# Reshaping a Nanobody Interface on a Novosphingobium Toxin

The target is Toxin, a protein from Novosphingobium.

Target sequence: MLPAAMRLEQSRLAKADLESIFEYGLLHFGIDRVLAYLDHIEGRFQQLLTYPRSGRIEQDLSGTLYSTSCEAHRIYYELTDNTVVIVRVLHKSMDASRWIG

The starting binder is a nanobody, numbered here sequentially along the chain shown.

Starting binder sequence: QVQLVESGGGLVQAGGSLRLSCAASGYTFHDPNMGWFRQAPGKEREGVAAMLPIFHRPLYADSVKGRFTISRDKGKNTVYLQMDSLKPEDTATYYCAAFGSALRIGGYSQWGQGTQVTVSS

The predicted pose of the binder on its target:
């Protein structure tokens, strides 16, 4: 066990969000474009493991909710002592207050 | 410094099977994004299958779902593509690629030299 290492977890809804991104991208842009897109999202997840407080603080109401942008999406996450929990990955055009709860 | 070597291509009759291998060397991390791509003569290169750590399952192009299976042997840092129920339209040069933000120090993805798969009627 690495004492200072952060772990990454995905909520059920975040997993569904990533599935939707893949399916939409596959249908509309083809597998090459959607794989590159998902790669950028993965890279942002890795950056969060190194710099977990680099995101913008969102609401004071749901605990320690943070977000950071990646491409056309915004990644919403929470922090525990050892874990970055990806809560949602929402398109920037979506109303986050409606979809996070 | 990262090197990818594909193998396992060849000539096979329609309905047959092949297993492609991609051996990766020069990596210092445990779980790179790996994928298979293909290019047929006169066509653009297309993605076939990929394994990304942010997904709990492999990803496939629609044209190969149910027929192809990507897998990884982490002990050897090797990725495989099992191709079953092959069709003449699967004829192409198949390329292995390693990609991902952890591999993008300097902004690069890495590709192998390709292996030819030919499916005869």
């Amino acid at each position: 066990m690495l004492p200072a290492a952060m772990r990454l977890e995905q909520s059920r809804l975040a997993k569904a969000d990533l599935e939707s991104i893949f399916e939409y991208g596959l249908l509309h842009f083809g597998i090459d474009r959607v794989l590159a897109y998902l790669d950028h999202i993965e890279g942002r997840f890795q950056q969060l493991l190194t710099y977990p407080r680099s995101g913008r603080i969102e609401q004071d109401l749901s605990g320690t909710l943070y977000s950071t942008s990646c491409e056309a999406h915004r990644i919403y996450y929470e922090l525990t002592d050892n874990t970055v929990v990806i809560v949602r990955v929402l398109h920037k055009s979506m109303d986050a207050s409606r979809w996070i709860g | 410094q990262v090197q990818l070597v594909e193998s396992g291509g060849g000539l096979v009759q329609a309905g047959g099977s092949l297993r492609l291998s991609c051996a990766a060397s020069g990596y210092t991390f445990h779980d790179p994004n790996m994928g298979w791509f293909r290019q047929a003569p006169g066509k653009e290169r297309e993605g076939v299958a990929a394994m990304l750590p942010i997904f709990h399952r492999p990803l496939y192009a629609d044209s190969v779902k149910g027929r192809f299976t990507i897998s990884r042997d982490k002990g050897k840092n090797t990725v495989y593509l099992q191709m079953d129920s092959l069709k003449p339209e699967d004829t192409a040069t198949y390329y292995c690629a390693a990609f991902g933000s952890a591999l993008r120090i300097g902004g690069y993805s890495q590709w192998g030299q390709g292996t030819q798969v030919t499916v005869s009627s």

All structures and effects described here are computed, not measured: each effect rests on how a structure prediction model rates the interface.

## Ala50Leu

The first variant carries the mutation Ala50Leu in CDR2, the second binding loop. In the starting design, which is the first incumbent, the small Ala50 side chain rests against Leu35 on a helix of the target. Leucine is equally nonpolar but considerably larger.

With Ala50Leu, the binder is predicted to hold the target far less firmly. The model settles on no reliable placement for this variant, so its new contacts cannot be read. The likely reason is size: a snug spot beside Leu35 may have no room for the longer side chain. The incumbent keeps Ala50.

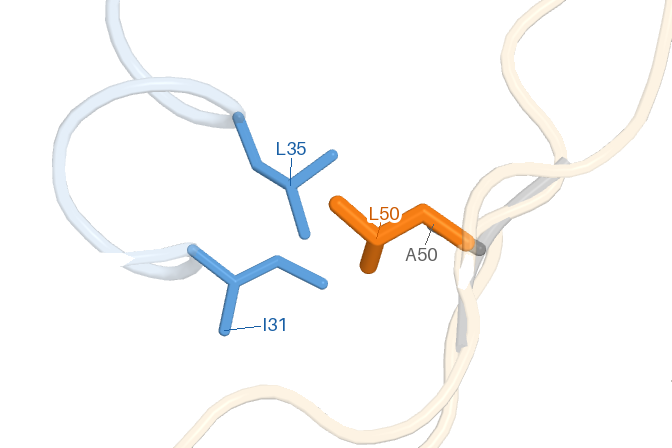
Ala50Leu, laid onto the earlier design's pose, with the old side chain in gray, the new one in orange and the target's Ile31 and Leu35 in blue. The close-ups each come from a single predicted structure, whose polar contacts are dashed; a bond that most other predictions lack is treated as absent in the text.

## Leu59Arg

Leu59 lies near the end of CDR2, where it makes nonpolar contact with the target's Phe22. The mutation Leu59Arg replaces it with a long, positively charged side chain.

The model says Leu59Arg greatly weakens the predicted interface. Again the complex is not placed with confidence, and the fate of the Phe22 contact is unknown. Arginine's charge is probably a poor exchange for a greasy side chain against an aromatic ring. Leu59 stays.

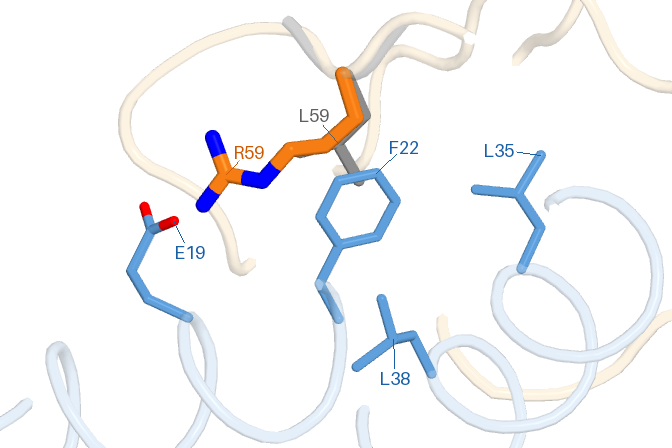
Leu59Arg, laid onto the earlier design's pose, near the target's Glu19, Phe22, Leu35 and Leu38.

## Asn33Arg with Ser101His

This variant changes two loops at once. Asn33, in CDR1, hydrogen-bonds to the target's Asp39 and Glu42. Ser101, in CDR3, reaches Asp39 through a hydrogen bond from its own backbone. The mutations are Asn33Arg and Ser101His.

Scoring Asn33Arg with Ser101His suggests poorer binding to the target. No trustworthy pose emerges to show what either new residue does. Arginine's positive charge should suit two acidic neighbors, so charge alone does not account for the loss; the greater bulk of both replacements may. The pair cannot be separated here, and the incumbent retains Asn33 and Ser101.

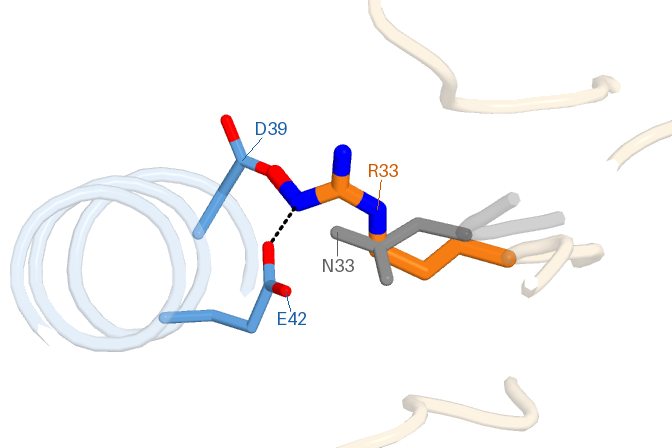
Asn33Arg beside the target's Asp39 and Glu42.

## Asn33Tyr

Position 33 is now changed alone. The mutation Asn33Tyr takes away the compact amide that hydrogen-bonds to Asp39 and Glu42 and puts a large aromatic ring with a hydroxyl group in its place.

With Asn33Tyr, the binder is predicted to hold the target far less firmly. The modelled arrangement is too uncertain to list contacts. Tyrosine can still form hydrogen bonds, so its size is the likelier problem at a position where a small polar side chain serves two acids. The incumbent is unchanged.

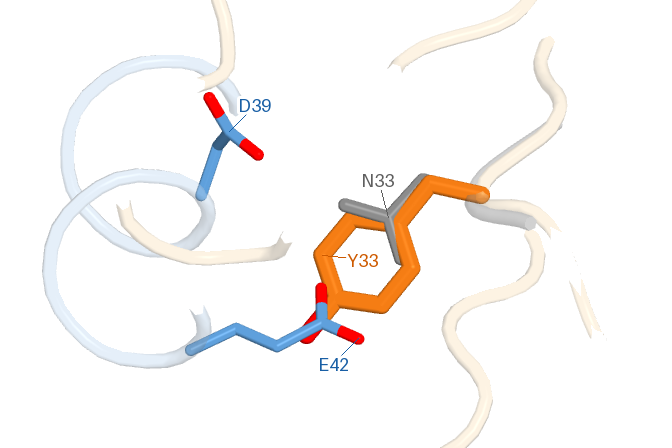
Asn33Tyr, laid onto the earlier design's pose, near the target's Asp39 and Glu42.

## Ile54Thr

Ile54 sits at the heart of CDR2. Its side chain lies against the target's Leu38, Glu42 and Phe45, while its backbone hydrogen-bonds to Gln10 on a strand. The mutation Ile54Thr keeps a branched shape but makes the side chain shorter and more polar.

The model says Ile54Thr weakens the predicted interface. The contacts of Thr54 cannot be established, because the variant has no dependable pose. A plausible cause is the loss of nonpolar surface facing Leu38 and Phe45. Ile54 remains in the incumbent.

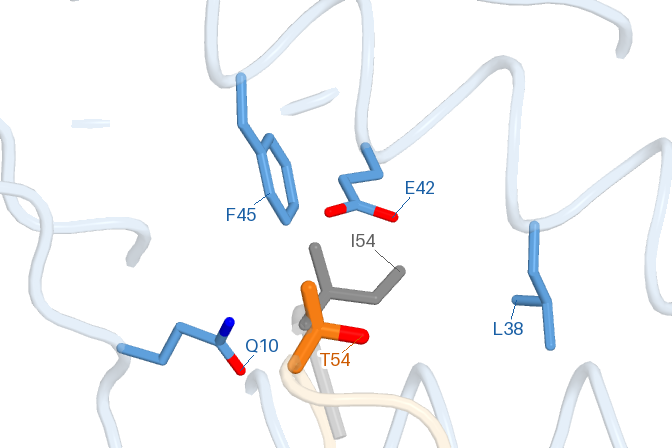
Ile54Thr near the target's Gln10, Leu38, Glu42 and Phe45.

## Ile54Val

The same position is tested with a closer relative. The mutation Ile54Val keeps the side chain wholly nonpolar and branched, removing just one carbon from the residue that meets Leu38, Glu42 and Phe45.

Scoring Ile54Val suggests much poorer binding to the target. With no confident placement, the contacts do not explain why so mild a change falls further than threonine does. Both replacements are smaller than isoleucine, so lost reach is a reasonable suspicion, though only a partial account. The incumbent stands.

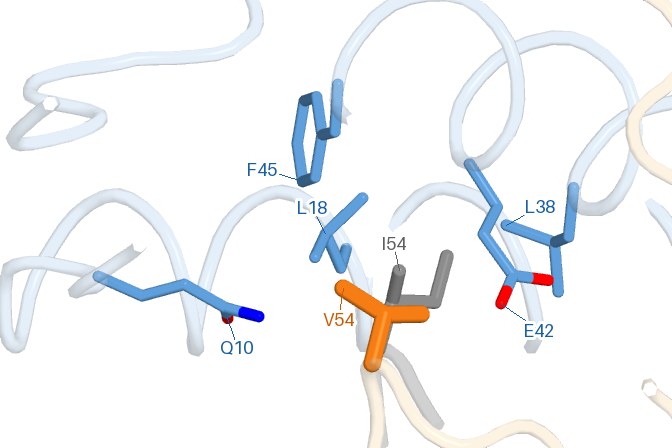
Ile54Val, laid onto the earlier design's pose, near the target's Gln10, Leu18, Leu38, Glu42 and Phe45.

## Phe55Trp

Phe55, next along CDR2, touches the target's Leu18, Glu19 and Leu38. The mutation Phe55Trp retains an aromatic side chain but enlarges it from one ring to two.

With Phe55Trp, the binder is predicted to hold the target far less firmly. The model cannot place the complex well enough to show where Trp55 goes. Since aromaticity is preserved, the added bulk is the natural suspect. Phe55 is kept for now as part of the incumbent.

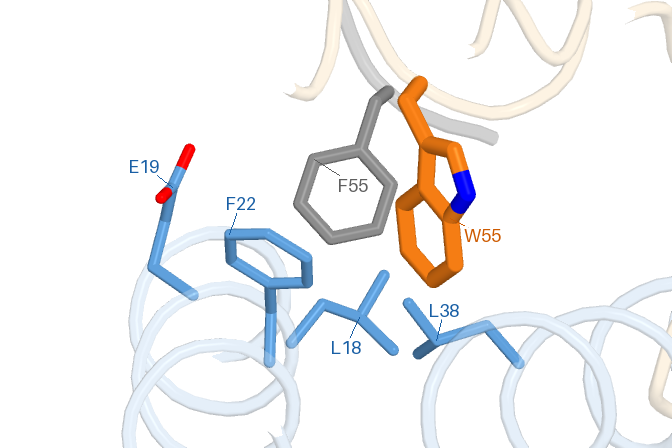
Phe55Trp, laid onto the earlier design's pose, near the target's Leu18, Glu19, Phe22 and Leu38.

## Gly100Trp

Gly100 is in CDR3, the third binding loop. Having no side chain, it makes only marginal contact with the target's Asp39. The mutation Gly100Trp introduces the largest natural side chain.

The model says Gly100Trp weakens the predicted interface. Its position against the target is unresolved, so no new contact can be credited or blamed. Bulk beside Asp39 is a likely cause, and losing glycine's flexibility may also matter. The incumbent keeps the glycine.

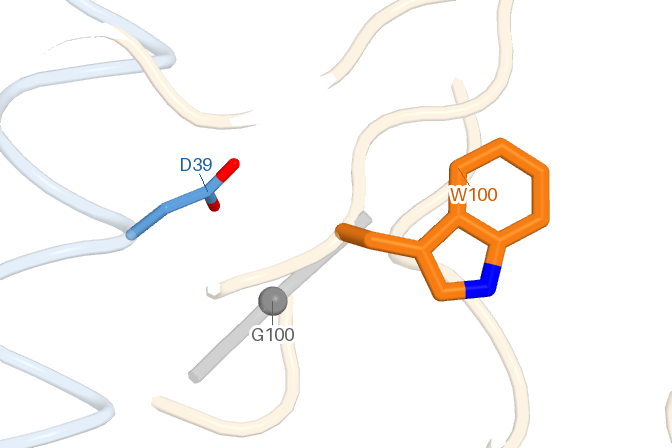
Gly100Trp near the target's Asp39.

## Asn33Asp with Leu52Val

Two mutations are combined here. Asn33Asp alters the CDR1 residue that hydrogen-bonds to Asp39 and Glu42, exchanging a neutral amide for a similarly sized acid. Leu52Val shortens a CDR2 side chain that lies against Leu35 and Leu38.

Scoring Asn33Asp with Leu52Val suggests poorer binding to the target. The new contacts remain unknown for want of a reliable pose. A negative charge facing two acidic residues would be expected to repel, while valine offers less nonpolar surface; either could contribute, and this variant does not divide the blame. Neither mutation is adopted.

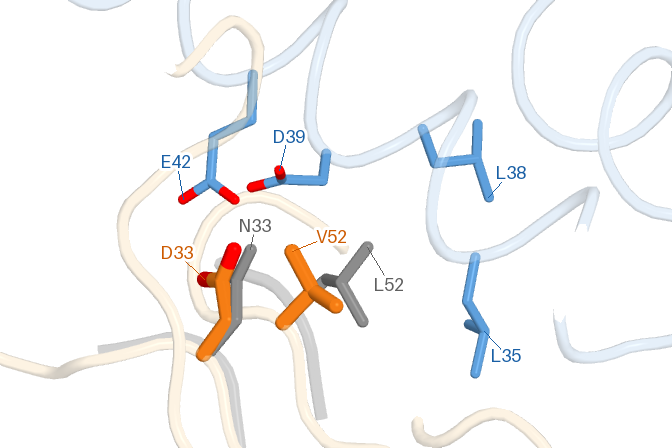
Leu52Val and Asn33Asp, laid onto the earlier design's pose, near the target's Leu35, Leu38, Asp39 and Glu42.

## Gly100His

The CDR3 glycine at the edge of Asp39 is changed again. The mutation Gly100His adds a ring that is smaller than tryptophan's, polar, and able to carry a positive charge.

With Gly100His, the binder is predicted to hold the target less firmly. The computed complex is too poorly defined to say whether His100 meets Asp39 at all. As with tryptophan, the simplest inference is that a side chain of any substantial size is unwelcome here. Gly100 stays in the incumbent.

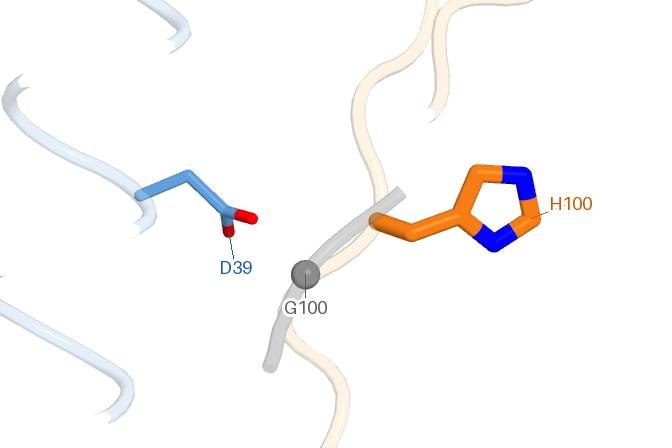
Gly100His near the target's Asp39.

## Phe55Glu with Gly100Leu

This variant pairs a CDR2 mutation with one in CDR3. Phe55Glu puts an acid where phenylalanine contacts Leu18, Glu19 and Leu38. Gly100Leu gives a nonpolar side chain to the glycine that skims Asp39.

The model says Phe55Glu with Gly100Leu greatly weakens the predicted interface. No credible set of contacts follows from the modelling. Placing a negative charge near Glu19 and two leucines is a poor chemical match, but Leu100 may also do harm, and the two effects are not isolated. Both original residues remain.

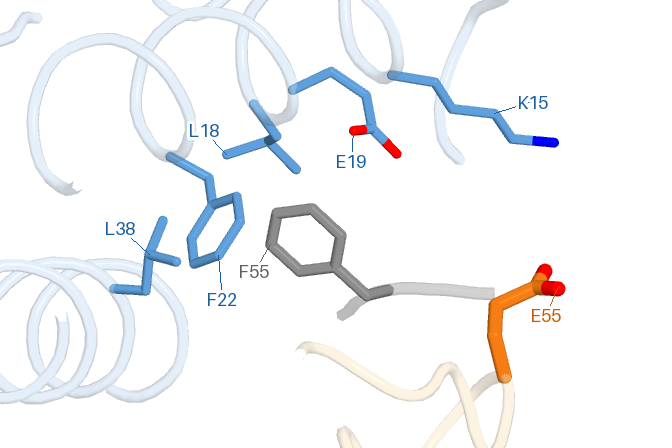
Phe55Glu, laid onto the earlier design's pose, near the target's Lys15, Leu18, Glu19, Phe22 and Leu38.

## Arg57Leu with Ser101Asp

Arg57, in CDR2, forms a salt bridge with the target's Glu19. Ser101, in CDR3, makes its backbone hydrogen bond to Asp39. The mutations are Arg57Leu, which removes a positive charge, and Ser101Asp, which adds a negative one.

Scoring Arg57Leu with Ser101Asp suggests poorer binding to the target. The variant's pose is not secure enough to reveal what replaces the old contacts. Both changes move the binder's charge in the wrong direction for an acidic surface, which is a sensible joint explanation, although their separate shares are unknown. The incumbent is still the starting design.

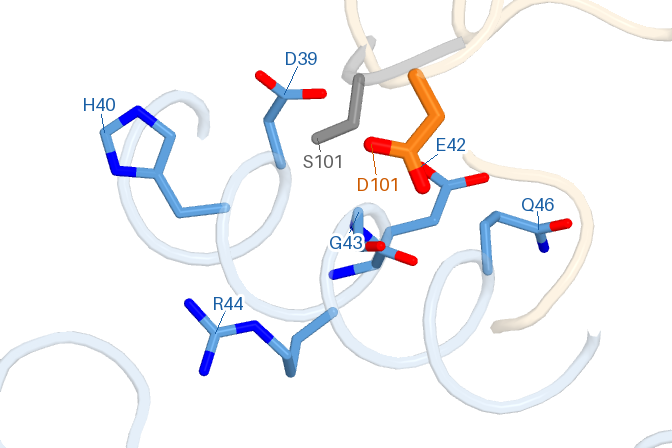
Ser101Asp, laid onto the earlier design's pose, near the target's Asp39, His40, Glu42, Gly43, Arg44 and Gln46.

## Phe55Ile

Position 55 is revisited by itself. The mutation Phe55Ile replaces the aromatic ring that meets Leu18, Glu19 and Leu38 with a smaller, branched, nonpolar side chain.

With Phe55Ile, the binder is predicted to hold the target more firmly. Ile55 contacts the same three residues, so the gain comes without any new partner. A compact nonpolar side chain probably suits the two leucines better than a bulky ring, which also agrees with the poor result for tryptophan. Ile55 is carried forward in the new incumbent.

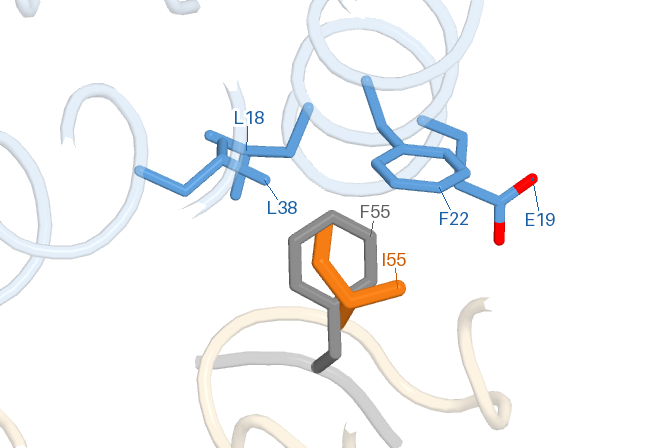
Phe55Ile near the target's Leu18, Glu19, Phe22 and Leu38.

## His56Asn

Beside the new Ile55, His56 lies against the target's Lys15. The mutation His56Asn exchanges its ring for a smaller, uncharged amide.

The model says His56Asn leaves the predicted interface about as strong as before. Asn56 only grazes Lys15, a weaker contact than the histidine makes. That this costs little suggests the His56 contact contributes only modestly, perhaps because histidine offers no strong charge attraction to lysine. The incumbent keeps His56.

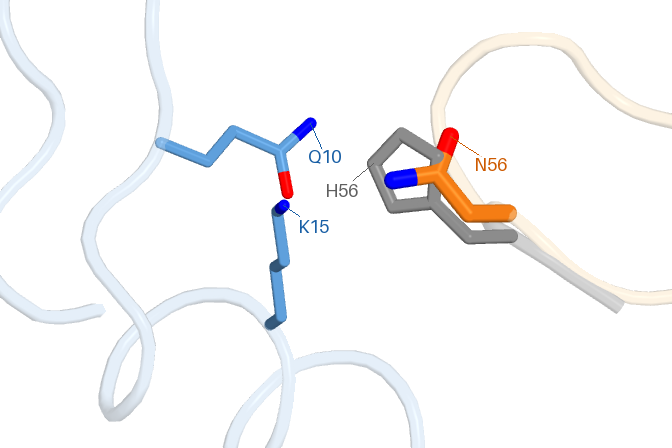
His56Asn near the target's Gln10 and Lys15.

## Leu52Val with Gly100Arg

Leu52Val returns, now with Gly100Arg and in the presence of Ile55. Leu52 rests on the target's Leu35 and Leu38; Gly100 has only a slight contact with Asp39.

Scoring Leu52Val with Gly100Arg suggests poorer binding to the target. Val52 has just glancing contact with Leu35, Leu38 and Glu42, and Arg100 finds no lasting partner despite the nearby acid. Ile54 gains contact with Leu38, and Ser101 with Asp39, but these do not compensate. Valine's smaller size fits the thinner contact, though the variant cannot assign the loss to one mutation. Neither is retained.

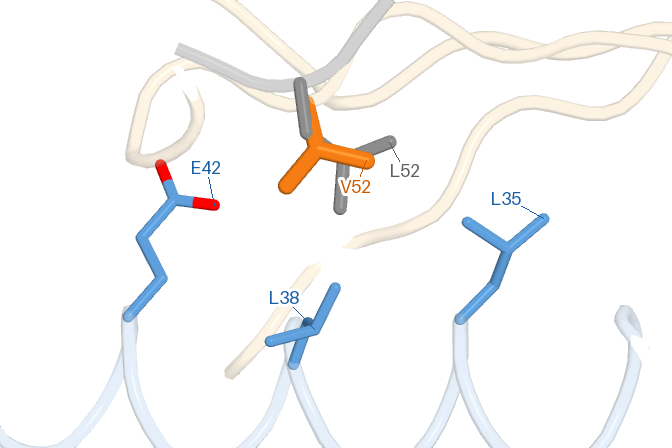
Leu52Val near the target's Leu35, Leu38 and Glu42.

## Phe99Trp

Phe99 is in CDR3 and has no lasting contact with the target in the incumbent. The mutation Phe99Trp enlarges the aromatic side chain and adds a polar ring nitrogen.

With Phe99Trp, the binder is predicted to hold the target more firmly. Trp99 now lies against Leu35 and Asp39. Elsewhere, Ile54 gains Leu38 but gives up Leu18 and Ile41, and Ser101 loses its backbone hydrogen bond to Asp39. Tryptophan's larger surface is the likely source of the gain, evidently enough to outweigh those losses. Trp99 joins Ile55 in the incumbent.

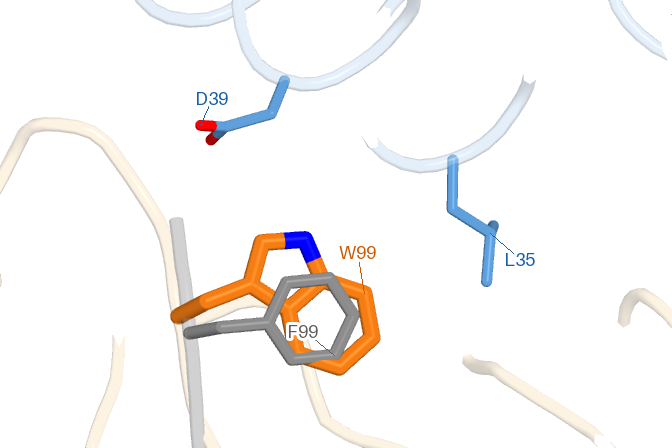
Phe99Trp near the target's Leu35 and Asp39.

## Pro53Arg with Gly107Arg

Two arginines enter together. Pro53, in CDR2, and Gly107, in CDR3, both lack a lasting target contact in the incumbent. The mutations are Pro53Arg and Gly107Arg.

The model says Pro53Arg with Gly107Arg strengthens the predicted interface. Arg53 lies along Glu42 and forms a salt bridge with it, while Arg107 makes no lasting contact; Ile54 also regains Leu18. Opposite charges make Arg53 the more visible candidate for the improvement, but without separate tests the credit stays shared. Both arginines are carried forward.

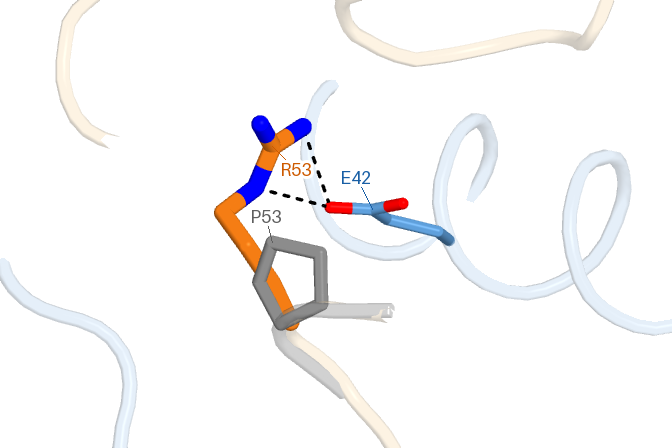
Pro53Arg near the target's Glu42.

## Arg104Ser

Arg104, also in CDR3, has no lasting contact with the target. The mutation Arg104Ser replaces a long, charged side chain with a short, polar one.

Scoring Arg104Ser suggests essentially unchanged binding to the target. Ser104 makes no lasting contact either, so the simplest inference is that this side chain lies outside the working interface. The incumbent keeps Arg104.

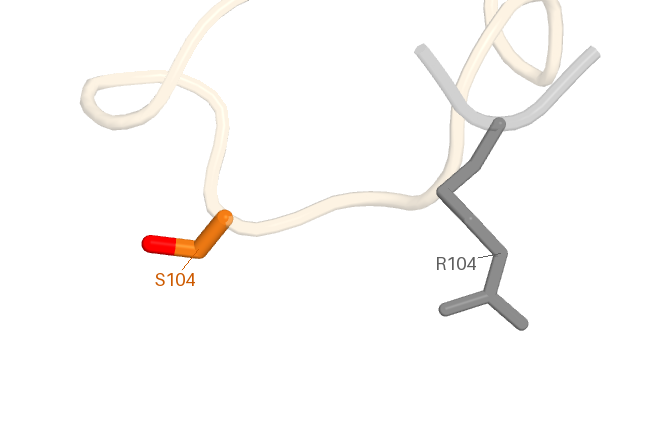
Arg104Ser, with the old binder laid onto the new pose and no target residue close enough to be drawn.

## The Final Design

The overall best is the incumbent carrying Phe55Ile, Phe99Trp, Pro53Arg and Gly107Arg. It is predicted to bind far better than the starting design, with moderate confidence in its modelled interface.

Final binder sequence: QVQLVESGGGLVQAGGSLRLSCAASGYTFHDPNMGWFRQAPGKEREGVAAMLRIIHRPLYADSVKGRFTISRDKGKNTVYLQMDSLKPEDTATYYCAAWGSALRIGRYSQWGQGTQVTVSS

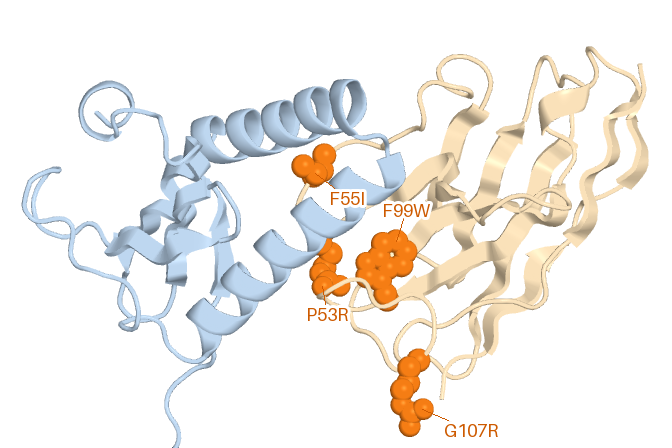
The whole final complex, with the target in pale blue, the binder in pale orange and the side chains that differ from the start as orange spheres.

## What This Target Wants from a Binder

The predictions favor a nonpolar core edged with positive charge. Within CDR2, position 50 favors small alanine against Leu35, position 54 favors full-length isoleucine, and position 55 favors compact isoleucine over phenylalanine or tryptophan. Leucine is preferred to arginine at 59, facing Phe22. Leucine also looks preferable to valine at 52, though valine is tested only alongside other mutations.

Around this core, the target's acids reward fitting partners. Asn33 hydrogen-bonds to Glu42 in the final model, and no tested replacement improves on it. Arg53 pairs with Glu42, and Arg57 with Glu23; both look useful, but neither is tested alone. Trp99 supplies broad aromatic surface and a hydrogen bond to Asp39.

The predictions advise against bulk at 50, charge at 59, and any side chain at Gly100, although leucine and arginine there come with partner mutations. Added negative charge near Asp39, Glu42 or Glu19 is also a poor prospect, again judged only from paired mutations. Positions 56 and 104 appear tolerant of the single changes tried, so they offer freedom more than added affinity in these predictions.